# Sequence variants of a nanobody modelled against the enamine deaminase RidA

## Sequences and starting interface

The target was the enamine deaminase RidA from a member of the Pseudomonadota; the sequence used may be one domain of the protein. RidA enzymes hydrolyse reactive enamine and imine intermediates of amino acid metabolism. The binder was a nanobody of 118 residues, and both chains are numbered sequentially from their first residue.

Target sequence: MIERHIPTPIMHRAVRANGLIFFGGITADDSSADMAGQTQQVLAKLERYLAELGSDKSKVVAATLYVTDLGQKKAMNEVWTQWFGAEFLPARATLGVSDLGEGTLLELVATAEA

Starting binder sequence: QVQLVESGGGLVQPGGSLRLSCAASGFSISEYFMNWYRQVPGQGLEWVTSIGTKGIPVYADSVKGRFTVSRDNPKSTVSLQMNSLKPEDTGVYYCMAEGPSSSGYSHWGQGTQVTVSS

A model of the two together, with the target as the first chain:
Amino acid sequence: MIERHIPTPIMHRAVRANGLIFFGGITADDSSADMAGQTQQVLAKLERYLAELGSDKSKVVAATLYVTDLGQKKAMNEVWTQWFGAEFLPARATLGVSDLGEGTLLELVATAEA
Amino acid sequence: QVQLVESGGGLVQPGGSLRLSCAASGFSISEYFMNWYRQVPGQGLEWVTSIGTKGIPVYADSVKGRFTVSRDNPKSTVSLQMNSLKPEDTGVYYCMAEGPSSSGYSHWGQGTQVTVSS
Repeated sequence: MIERHIPTPIMHRAVRANGLIFFGGITADDSSADMAGQTQQVLAKLERYLAELGSDKSKVVAATLYVTDLGQKKAMNEVWTQWFGAEFLPARATLGVSDLGEGTLLELVATAEA
Repeated sequence: QVQLVESGGGLVQPGGSLRLSCAASGFSISEYFMNWYRQVPGQGLEWVTSIGTKGIPVYADSVKGRFTVSRDNPKSTVSLQMNSLKPEDTGVYYCMAEGPSSSGYSHWGQGTQVTVSS
């Protein structure tokens, strides 16, 4: 069964299917923040969406990070690894893109176990 | 029109308590994640806490155990009880409603000043 949660006009922020939760792209609430700040806000969003779906960070299995400046990857990684802890780091890819919208430095696409 | 108005800020001594309120008008908050951010002098906005549509709160590590967020959907209000306040909690506190859409649909309040000082 497919369950669609947290609707928007153009997508659902979370879709549960086959024991997995597929999260739509997550960006920071304040795009004026630097990379560390935006990463913290993205992970705070992931945390609240996971909680809404009855899941948590230990169940995140895959993540793709789209960034506009790979030179800022170290700042992102410091926040990321501290938040997950070594045990719960998901499978991950990081890709450089040309633009994510005004001020947006990263966008996260994540999949978690329900 | 859609509006969020924060209140309850003020000057308090370290160790004291304050209760902030965020009143929404022009929309129902029942389908919104409700968030508190703070602007610390010389820094960007810092996320403080969120409470989801099912009433499940999440907190930044810096405030866990000291702050409690709650929502009253019939009254269209969100509250932030702040206990054991520290000088580091000084800032302008903003309420933000995160709607059914992505970041382009966020509604922000004007902020309320909290000052923790002896």

Every structure and every binding outcome described here was computed by a structure prediction model; none was measured in an assay.

The starting nanobody was modelled against a helical stretch of the target running from Gln41 to Glu52, together with loop residues Ile6, Asp29 and Asp30. This surface mixes charge with small greasy patches. Target Arg48 lay at its centre, approached by binder residues Phe33, Asn35, Ser50, Val58 and Glu98. Towards one end, binder Thr53 and Lys54 bonded to target Glu52, and Ile56 rested on Ala51. Towards the other, the framework residues Tyr37, Leu45 and Trp108 met the acidic loop at Asp29 and Asp30, while Trp47 covered Ala44.

Each variant below was built on the best design at that point, called the parent.

## K54F/G99D

If K54F/G99D was introduced, the predicted verdict for binding was a large impairment, and the parent was retained. Lys54, in CDR2, had used its side chain to hydrogen-bond to the backbone of target Glu52 and had lain against that residue. Gly99, in CDR3, had no steady contact. The variant could not be placed with confidence, so its new contacts are unknown. A likely reason is that phenylalanine offers neither the positive charge nor the hydrogen bond of lysine beside an acidic residue, though G99D was not tested separately.

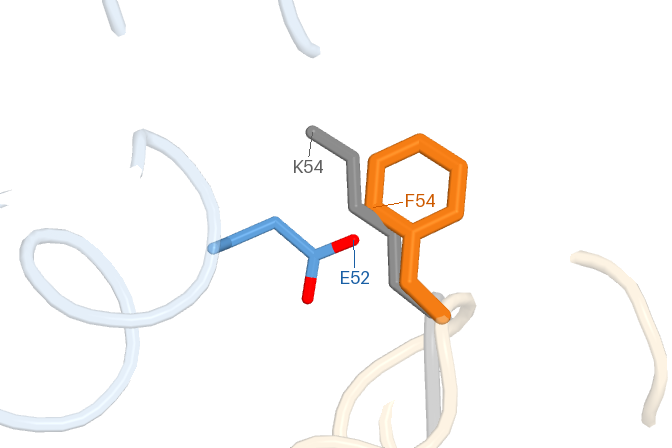
Close-up of K54F beside target Glu52, with the old side chain in gray, the new one in orange and the target residue in blue. The close-ups each come from a single predicted structure, whose polar contacts are dashed; the text goes by what most predictions agree on, which may be fewer bonds.

## E98Q/S101M

Carrying E98Q/S101M, the binder was, in relation to the parent, predicted to be greatly impaired in binding. Neither mutation was kept. Glu98, in CDR3, had formed a salt bridge with target Arg48 and a hydrogen bond with Tyr49, despite sitting close to the like-charged Asp29. Ser101, in the same loop, only grazed Pro9. The model gave no reliable placement for the variant. Glutamine is similar in size to glutamate but uncharged, so loss of the salt bridge probably contributed; the share due to S101M is unknown.

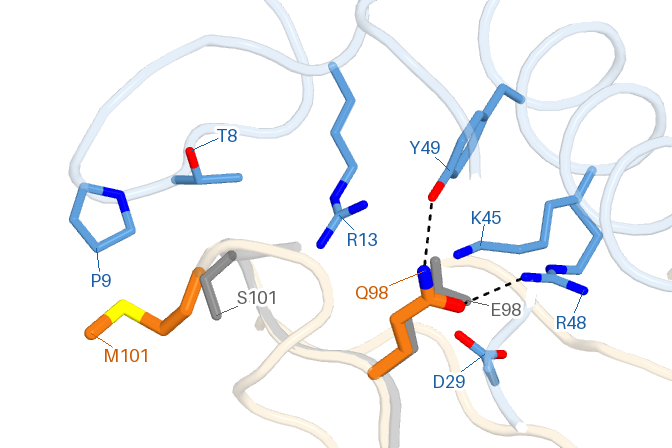
Close-up of E98Q and S101M, with target residues including Pro9, Asp29, Arg48 and Tyr49.

## S50R/T53R

For S50R/T53R, predicted binding deteriorated severely relative to the parent, which stayed as it was. Both positions lie in CDR2. Ser50 had hydrogen-bonded to target Arg48 and touched it closely, while Thr53 had bonded to Glu52 through both its backbone and its side chain. No trustworthy pose emerged for the double variant. Arginine is much larger than serine and would bring a second positive charge towards Arg48, which may explain part of the loss. The two mutations cannot be separated.

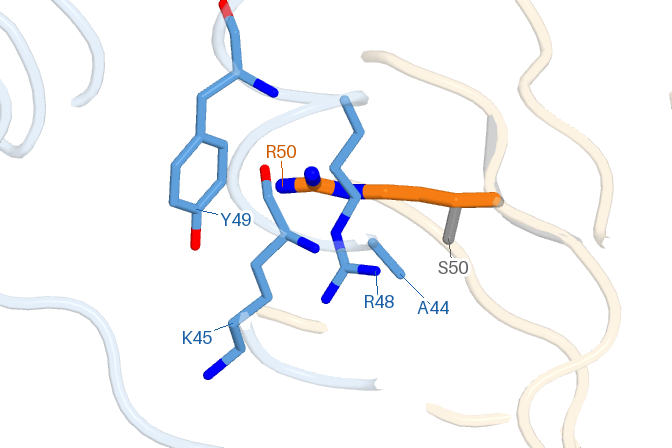
Close-up of S50R, laid onto the earlier design's pose, with target residues Ala44, Lys45, Arg48 and Tyr49.

## V58R/P100G

Introduced into the parent, V58R/P100G produced a large predicted loss in binding to the target, and both mutations were dropped. Val58, at the end of CDR2, had nestled against target Glu47 and Arg48. Pro100, in CDR3, had made only slight contact with the loop from Ile6 to Thr8. The pose of the variant was too uncertain to read. Arginine is far bulkier than valine, and this may have been hard to accommodate at a close contact, although P100G could also have played a part.

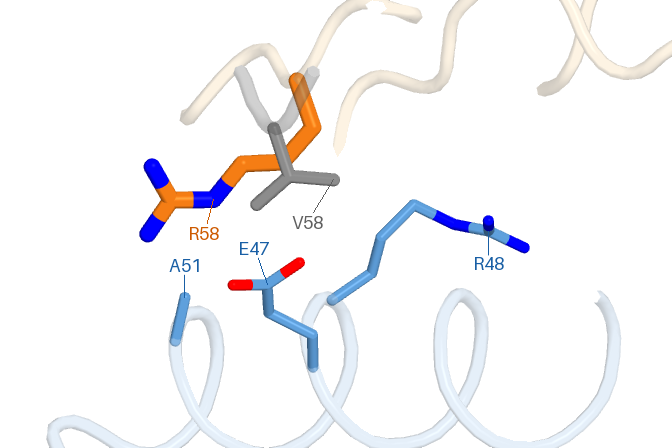
Close-up of V58R, with target residues Glu47, Arg48 and Ala51.

## N35D/Y105H

If N35D/Y105H was introduced, the predicted verdict for binding was again a large impairment, and the parent did not change. Asn35, in CDR1, had hydrogen-bonded to target Arg48; Tyr105, in CDR3, had brushed Pro9. The variant had no dependable pose. Aspartate is close to asparagine in size, and its negative charge might have been expected to suit Arg48. The earlier contacts therefore do not explain the result, and neither mutation can be singled out.

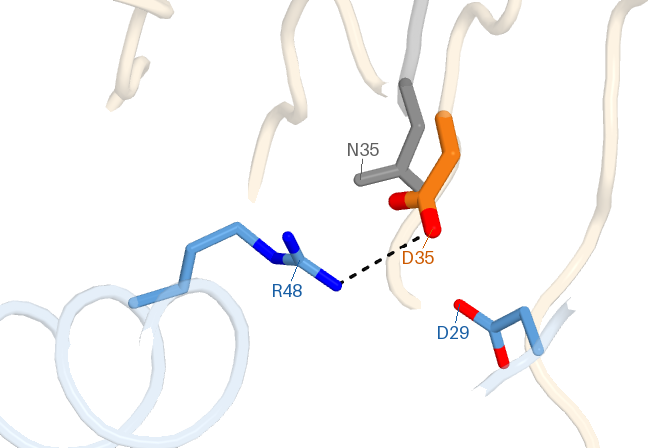
Close-up of N35D, with target residues Asp29 and Arg48.

## F33Y/S50T

Carrying F33Y/S50T, the binder was, in relation to the parent, predicted to be greatly impaired in binding, so the phenylalanine and serine remained. Phe33, in CDR1, had reached across target Ile6, Arg48, Tyr49 and Glu52, and Ser50 had bonded to Arg48. Both changes are conservative: one adds a hydroxyl group, the other a methyl group. With the variant's position unresolved, the most that can be inferred is that this crowded region had little room for added bulk.

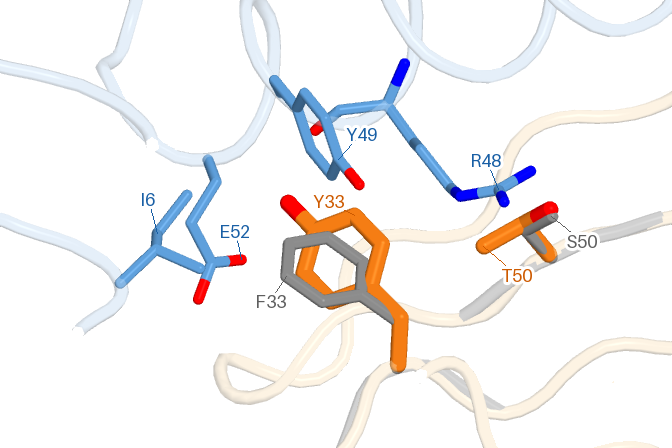
Close-up of F33Y and S50T, laid onto the earlier design's pose, with target residues Ile6, Arg48, Tyr49 and Glu52.

## I56M/P100E/S103D/Y105R

For I56M/P100E/S103D/Y105R, predicted binding deteriorated severely relative to the parent, and none of the four mutations was adopted. Ile56, in CDR2, had rested on target Ala51. The other three positions lie in CDR3, where Pro100 and Tyr105 had made only light contact with the target and Ser103 none that was steady. The model did not settle on a pose. Replacing isoleucine with the longer, more flexible methionine altered the only firm contact among the four, but the charged CDR3 residues may have mattered as well.

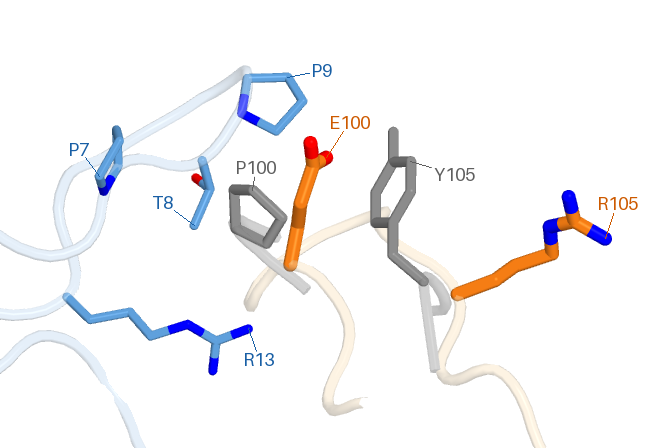
Close-up of P100E and Y105R, laid onto the earlier design's pose, with target residues Pro7, Thr8, Pro9 and Arg13.

## K54E/I56V

Introduced into the parent, K54E/I56V produced a large predicted loss in binding to the target; the parent kept its lysine and isoleucine. Lys54 had hydrogen-bonded to the backbone of target Glu52, and Ile56 had covered Ala51. The variant was not placed reliably. Glutamate at position 54 would set one negative charge near another, a probable source of repulsion. This agrees with the outcome of K54F/G99D, where the positive charge was also lost, but I56V remains a possible contributor.

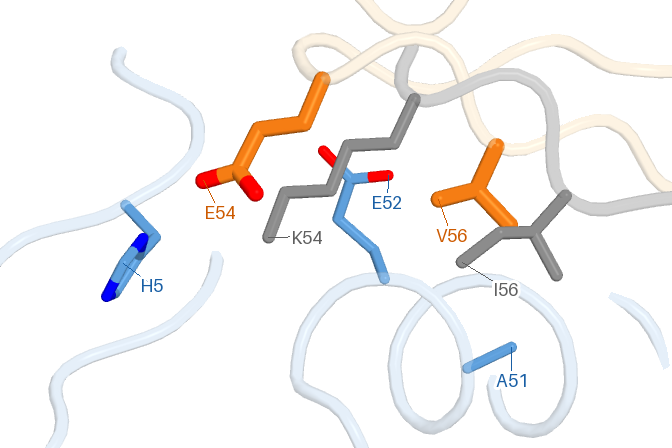
Close-up of K54E and I56V, with target residues His5, Ala51 and Glu52.

## E31S/P100V

If E31S/P100V was introduced, the predicted verdict for binding was improvement, and both mutations were carried into the new parent. Glu31, in CDR1, had made no steady contact with the target, and neither did the serine that replaced it. Pro100 had lightly touched target Ile6, Pro7 and Thr8, whereas Val100 held no steady contact at all. Direct contacts at these positions therefore do not account for the gain, and its source within the pair is unresolved.

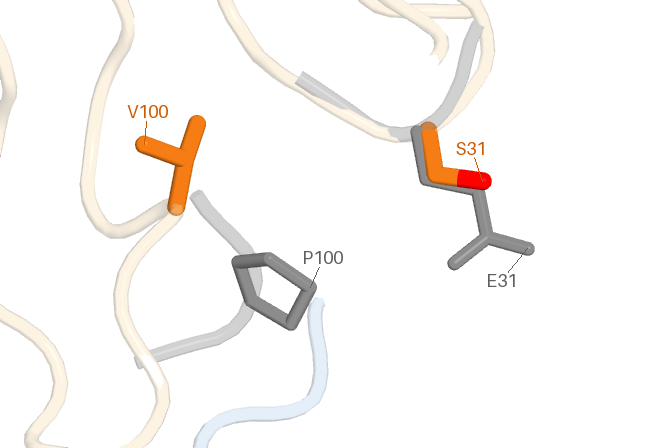
Close-up of P100V and E31S, with the old binder laid onto the new pose and no target residue close enough to be drawn.

## S102M/S103M

Carrying S102M/S103M, the binder was, in relation to the parent, predicted to be essentially unchanged in binding, and the serines were retained. Both residues sit in CDR3 and had made slight contact with target Pro9. Met102 still grazed that proline, while Met103 lost its steady contact. Methionine is larger and greasier than serine, but the added surface found little of the target to cover, which probably explains the neutral result.

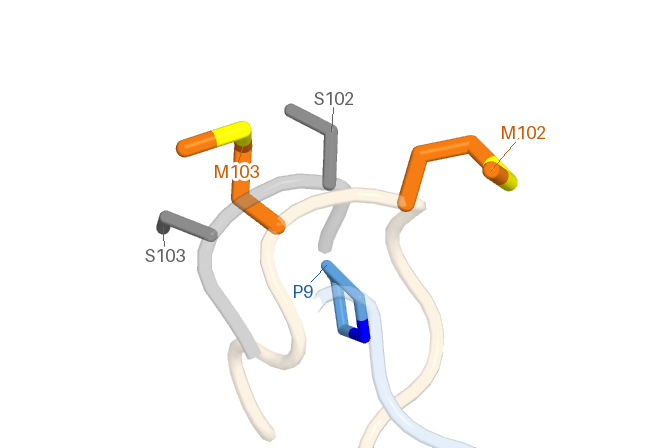
Close-up of S102M and S103M, with target residue Pro9.

## F33L/N35G/S50V/S103R

For F33L/N35G/S50V/S103R, predicted binding deteriorated severely relative to the parent, which was left intact. Phe33 had spanned target Ile6, Arg48, Tyr49 and Glu52, while Asn35 and Ser50 had each hydrogen-bonded to Arg48. Ser103 had only skimmed Pro9. No confident placement was obtained. Leucine lacks the aromatic ring of phenylalanine, and neither glycine nor valine has a polar side chain to offer Arg48. Losing these features together is a plausible cause, but their separate effects are unknown.

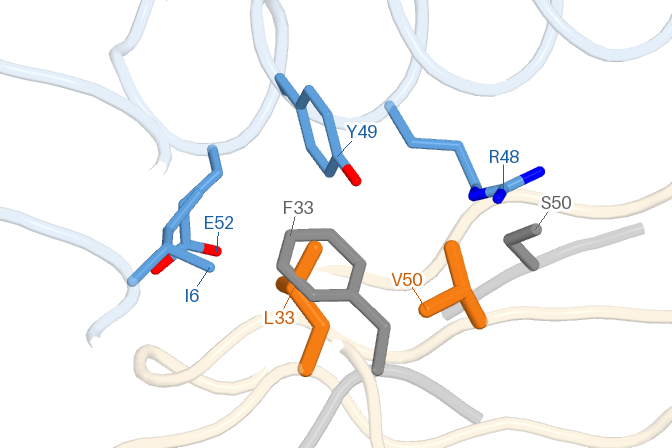
Close-up of F33L and S50V, with target residues Ile6, Arg48, Tyr49 and Glu52.

## N35Y/S50V/G52H/I56S

Introduced into the parent, N35Y/S50V/G52H/I56S produced a large predicted loss in binding to the target, and all four mutations were discarded. Asn35 and Ser50 had bonded to target Arg48, Gly52 had lightly met Glu52, and Ile56 had lain on Ala51. The variant's pose was unresolved. Tyrosine and histidine are much larger than the asparagine and glycine they replaced, so crowding is a reasonable inference. The polar serine at position 56 may also have suited Ala51 less well than isoleucine.

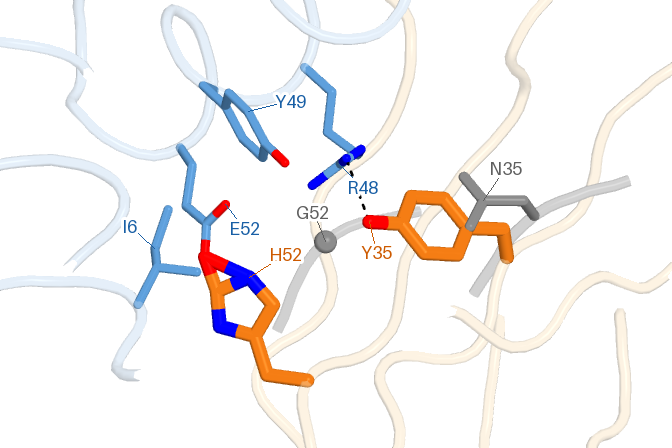
Close-up of N35Y and G52H, with target residues Ile6, Arg48, Tyr49 and Glu52.

## S31G/E98F/S101T/S106K

If S31G/E98F/S101T/S106K was introduced, the predicted verdict for binding was a large impairment, and the parent persisted. Only Glu98 had a substantial role beforehand, with its salt bridge to target Arg48 and hydrogen bond to Tyr49. Ser101 had merely skirted Pro9, and Ser31 and Ser106 had no steady contact. The new arrangement could not be modelled confidently. Phenylalanine cannot replace the negative charge of glutamate, which probably hurt binding, as E98Q may have done earlier; the other three mutations were not isolated.

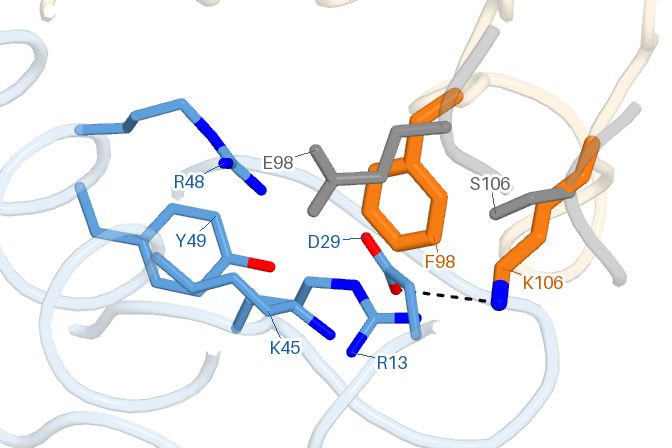
Close-up of E98F and S106K, with target residues including Asp29, Lys45, Arg48 and Tyr49.

## V58L/S102A

Carrying V58L/S102A, the binder was, in relation to the parent, predicted to be greatly impaired in binding, and the parent kept its valine and serine. Here the contacts could be followed. Val58 had touched target Glu47 and Arg48, but Leu58 kept only Arg48. Ala102 still skimmed Pro9 and also reached Ile10. Nearby, Trp47 moved from Ala44 to Arg48, and the backbone of Lys54 gained a hydrogen bond to Glu52. The larger leucine may have disturbed the local fit, though these modest shifts do not fully explain so large a loss.

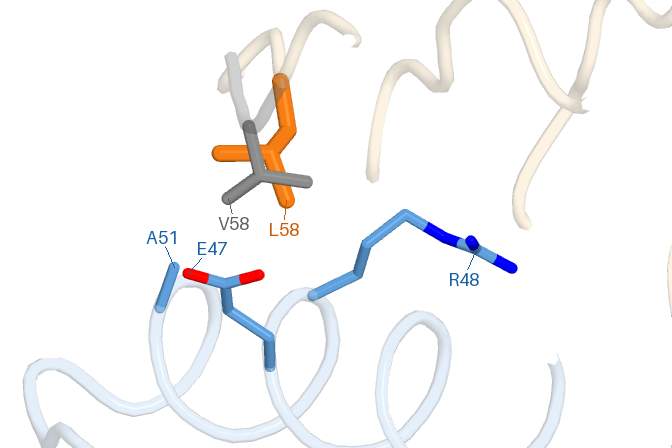
Close-up of V58L, with target residues Glu47, Arg48 and Ala51.

## P57K/V100T/Y105E/S106R

For P57K/V100T/Y105E/S106R, predicted binding improved relative to the parent, and all four mutations were carried forward. None of the original residues had held a steady contact. Arg106, in CDR3, formed a salt bridge with target Asp29, although it also lay near the like-charged Lys45, and Thr100 settled against Ile6. Lys57 and Glu105 stayed without steady contacts. Elsewhere, the backbone of Trp47 hydrogen-bonded to Gln40, and Thr53 closed on Glu52 as Lys54 eased away from it. The new charge pairing at Asp29 may have helped, but the gain belongs to the set.

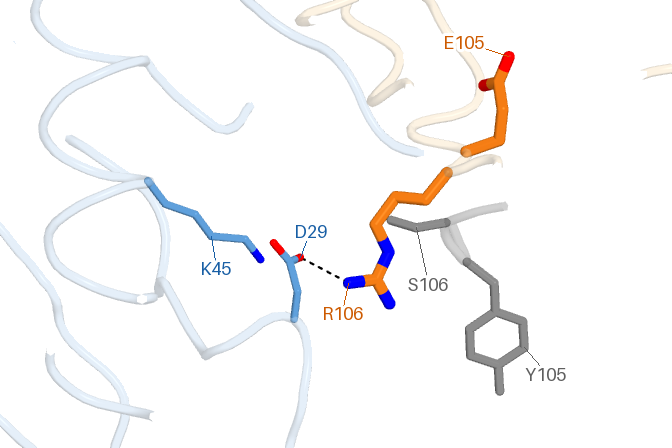
Close-up of S106R and Y105E, with target residues Asp29 and Lys45.

## T53H/S101W

Introduced into the parent, T53H/S101W produced a large predicted loss in binding to the target, so neither mutation was kept. Thr53 had bonded to target Glu52 through backbone and side chain. His53 still hydrogen-bonded to Glu52 but lost the backbone bond. Trp101 gained a firm contact with Pro7, where Ser101 had only a slight one. Meanwhile, Trp47 lost its contact with Gln40, Lys54 its hydrogen bond to the backbone of Glu52, and Trp108 its contact with Asp29. The bulk of the new side chains probably displaced established contacts, and the added one did not compensate.

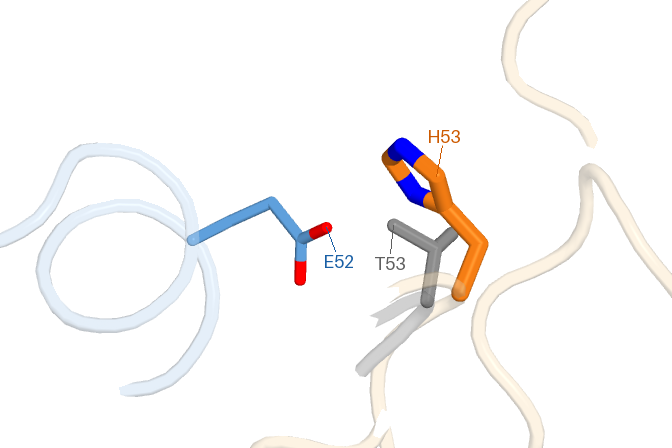
Close-up of T53H, with target residue Glu52.

## M96Y/S101K

If M96Y/S101K was introduced, the predicted verdict for binding was improvement, and both mutations entered the parent. Met96, at the start of CDR3, had only lightly touched target Asp29 and Arg48. Tyr96 hydrogen-bonded to Asp29 and lay against it. Lys101, like the serine before it, just reached Pro7, while the unchanged Ser103 settled on Pro9. Tyrosine's polar hydroxyl suits an acidic neighbour better than methionine does, which makes M96Y the likelier contributor, although S101K was not tested alone.

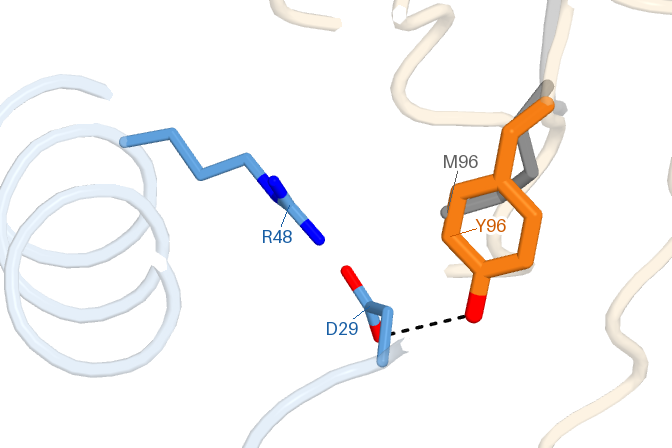
Close-up of M96Y, with target residues Asp29 and Arg48.

## S50N/V58M/Y96V/G104A

Carrying S50N/V58M/Y96V/G104A, the binder was, in relation to the parent, predicted to be greatly impaired in binding, and none of the four mutations was accepted. Ser50 had bonded to target Arg48, Val58 had touched Glu47 and Arg48, and Tyr96 had hydrogen-bonded to Asp29. Gly104 had made slight contact with the loop from Pro7 to Pro9. The variant had no reliable pose. Valine cannot form the side-chain hydrogen bond of Tyr96, and asparagine and methionine are larger than the residues they replaced; any of these changes could have contributed.

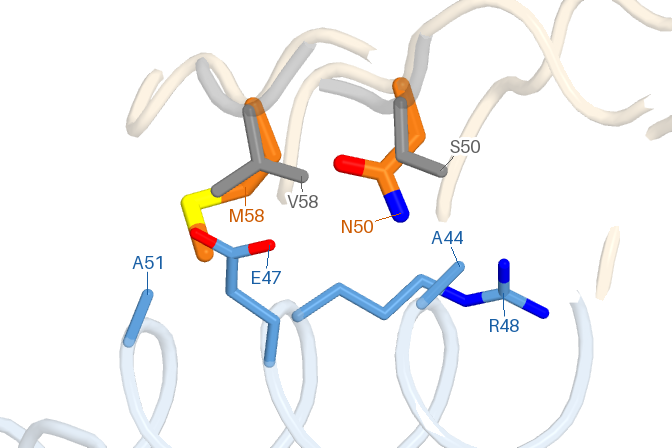
Close-up of V58M and S50N, laid onto the earlier design's pose, with target residues Ala44, Glu47, Arg48 and Ala51.

## The final design

The best design overall was the parent established by M96Y/S101K. It differed from the starting nanobody by E31S, P57K, M96Y, P100T, S101K, Y105E and S106R, and was predicted to bind far better.

Final binder sequence: QVQLVESGGGLVQPGGSLRLSCAASGFSISSYFMNWYRQVPGQGLEWVTSIGTKGIKVYADSVKGRFTVSRDNPKSTVSLQMNSLKPEDTGVYYCYAEGTKSSGERHWGQGTQVTVSS

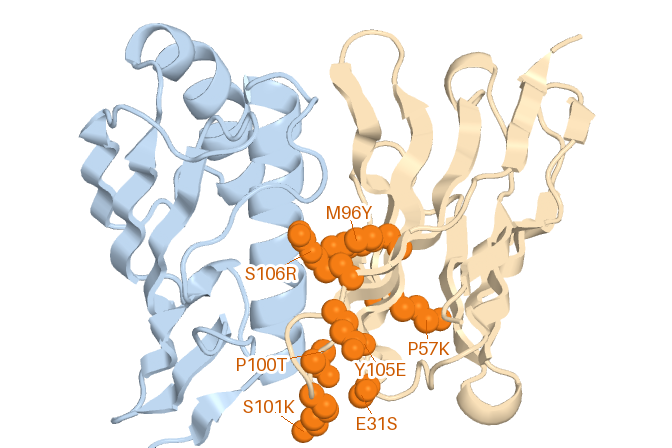
The whole final complex, with the target in pale blue, the binder in pale orange and the side chains that differ from the start shown as orange spheres.

## What this site asks of a binder

The predictions favored a conserved core with changes around its edge. At the centre, target Arg48 was served by small or polar groups at binder positions 35 and 50 and by a negative charge at position 98. In the final pose Glu98 also formed a salt bridge with target Arg13. Every replacement tried at these three positions fell in a variant with a large predicted loss. Position 50 appeared to need a small residue, since all its substitutes were larger than serine. Phe33 was best left as it was, with both tyrosine and leucine appearing only in impaired variants.

Along the helix, the predictions favored valine at position 58, where arginine, leucine and methionine were all larger, and isoleucine at position 56 against target Ala51. Near target Glu52, they favored threonine at position 53 and a positively charged, hydrogen-bonding lysine at position 54; a negative or purely greasy side chain there is best avoided. These lessons remain provisional, because each substitution was tested alongside others.

At the acidic loop, a tyrosine at position 96 that can hydrogen-bond to target Asp29 looked favorable. Arginine at position 106 also arrived with a gain, but its salt bridge to Asp29 was not among the contacts of the final pose, so its value is less certain. Positions 31, 57, 100, 101 and 105 accepted change in improved variants, mostly without firm contacts of their own, and paired methionines at 102 and 103 made no net difference. For this target, the predictions favor preserving the close-fitting core around Arg48 and Glu52 and seeking gains at the CDR3 edge, especially beside Asp29, without adding bulk that displaces existing contacts.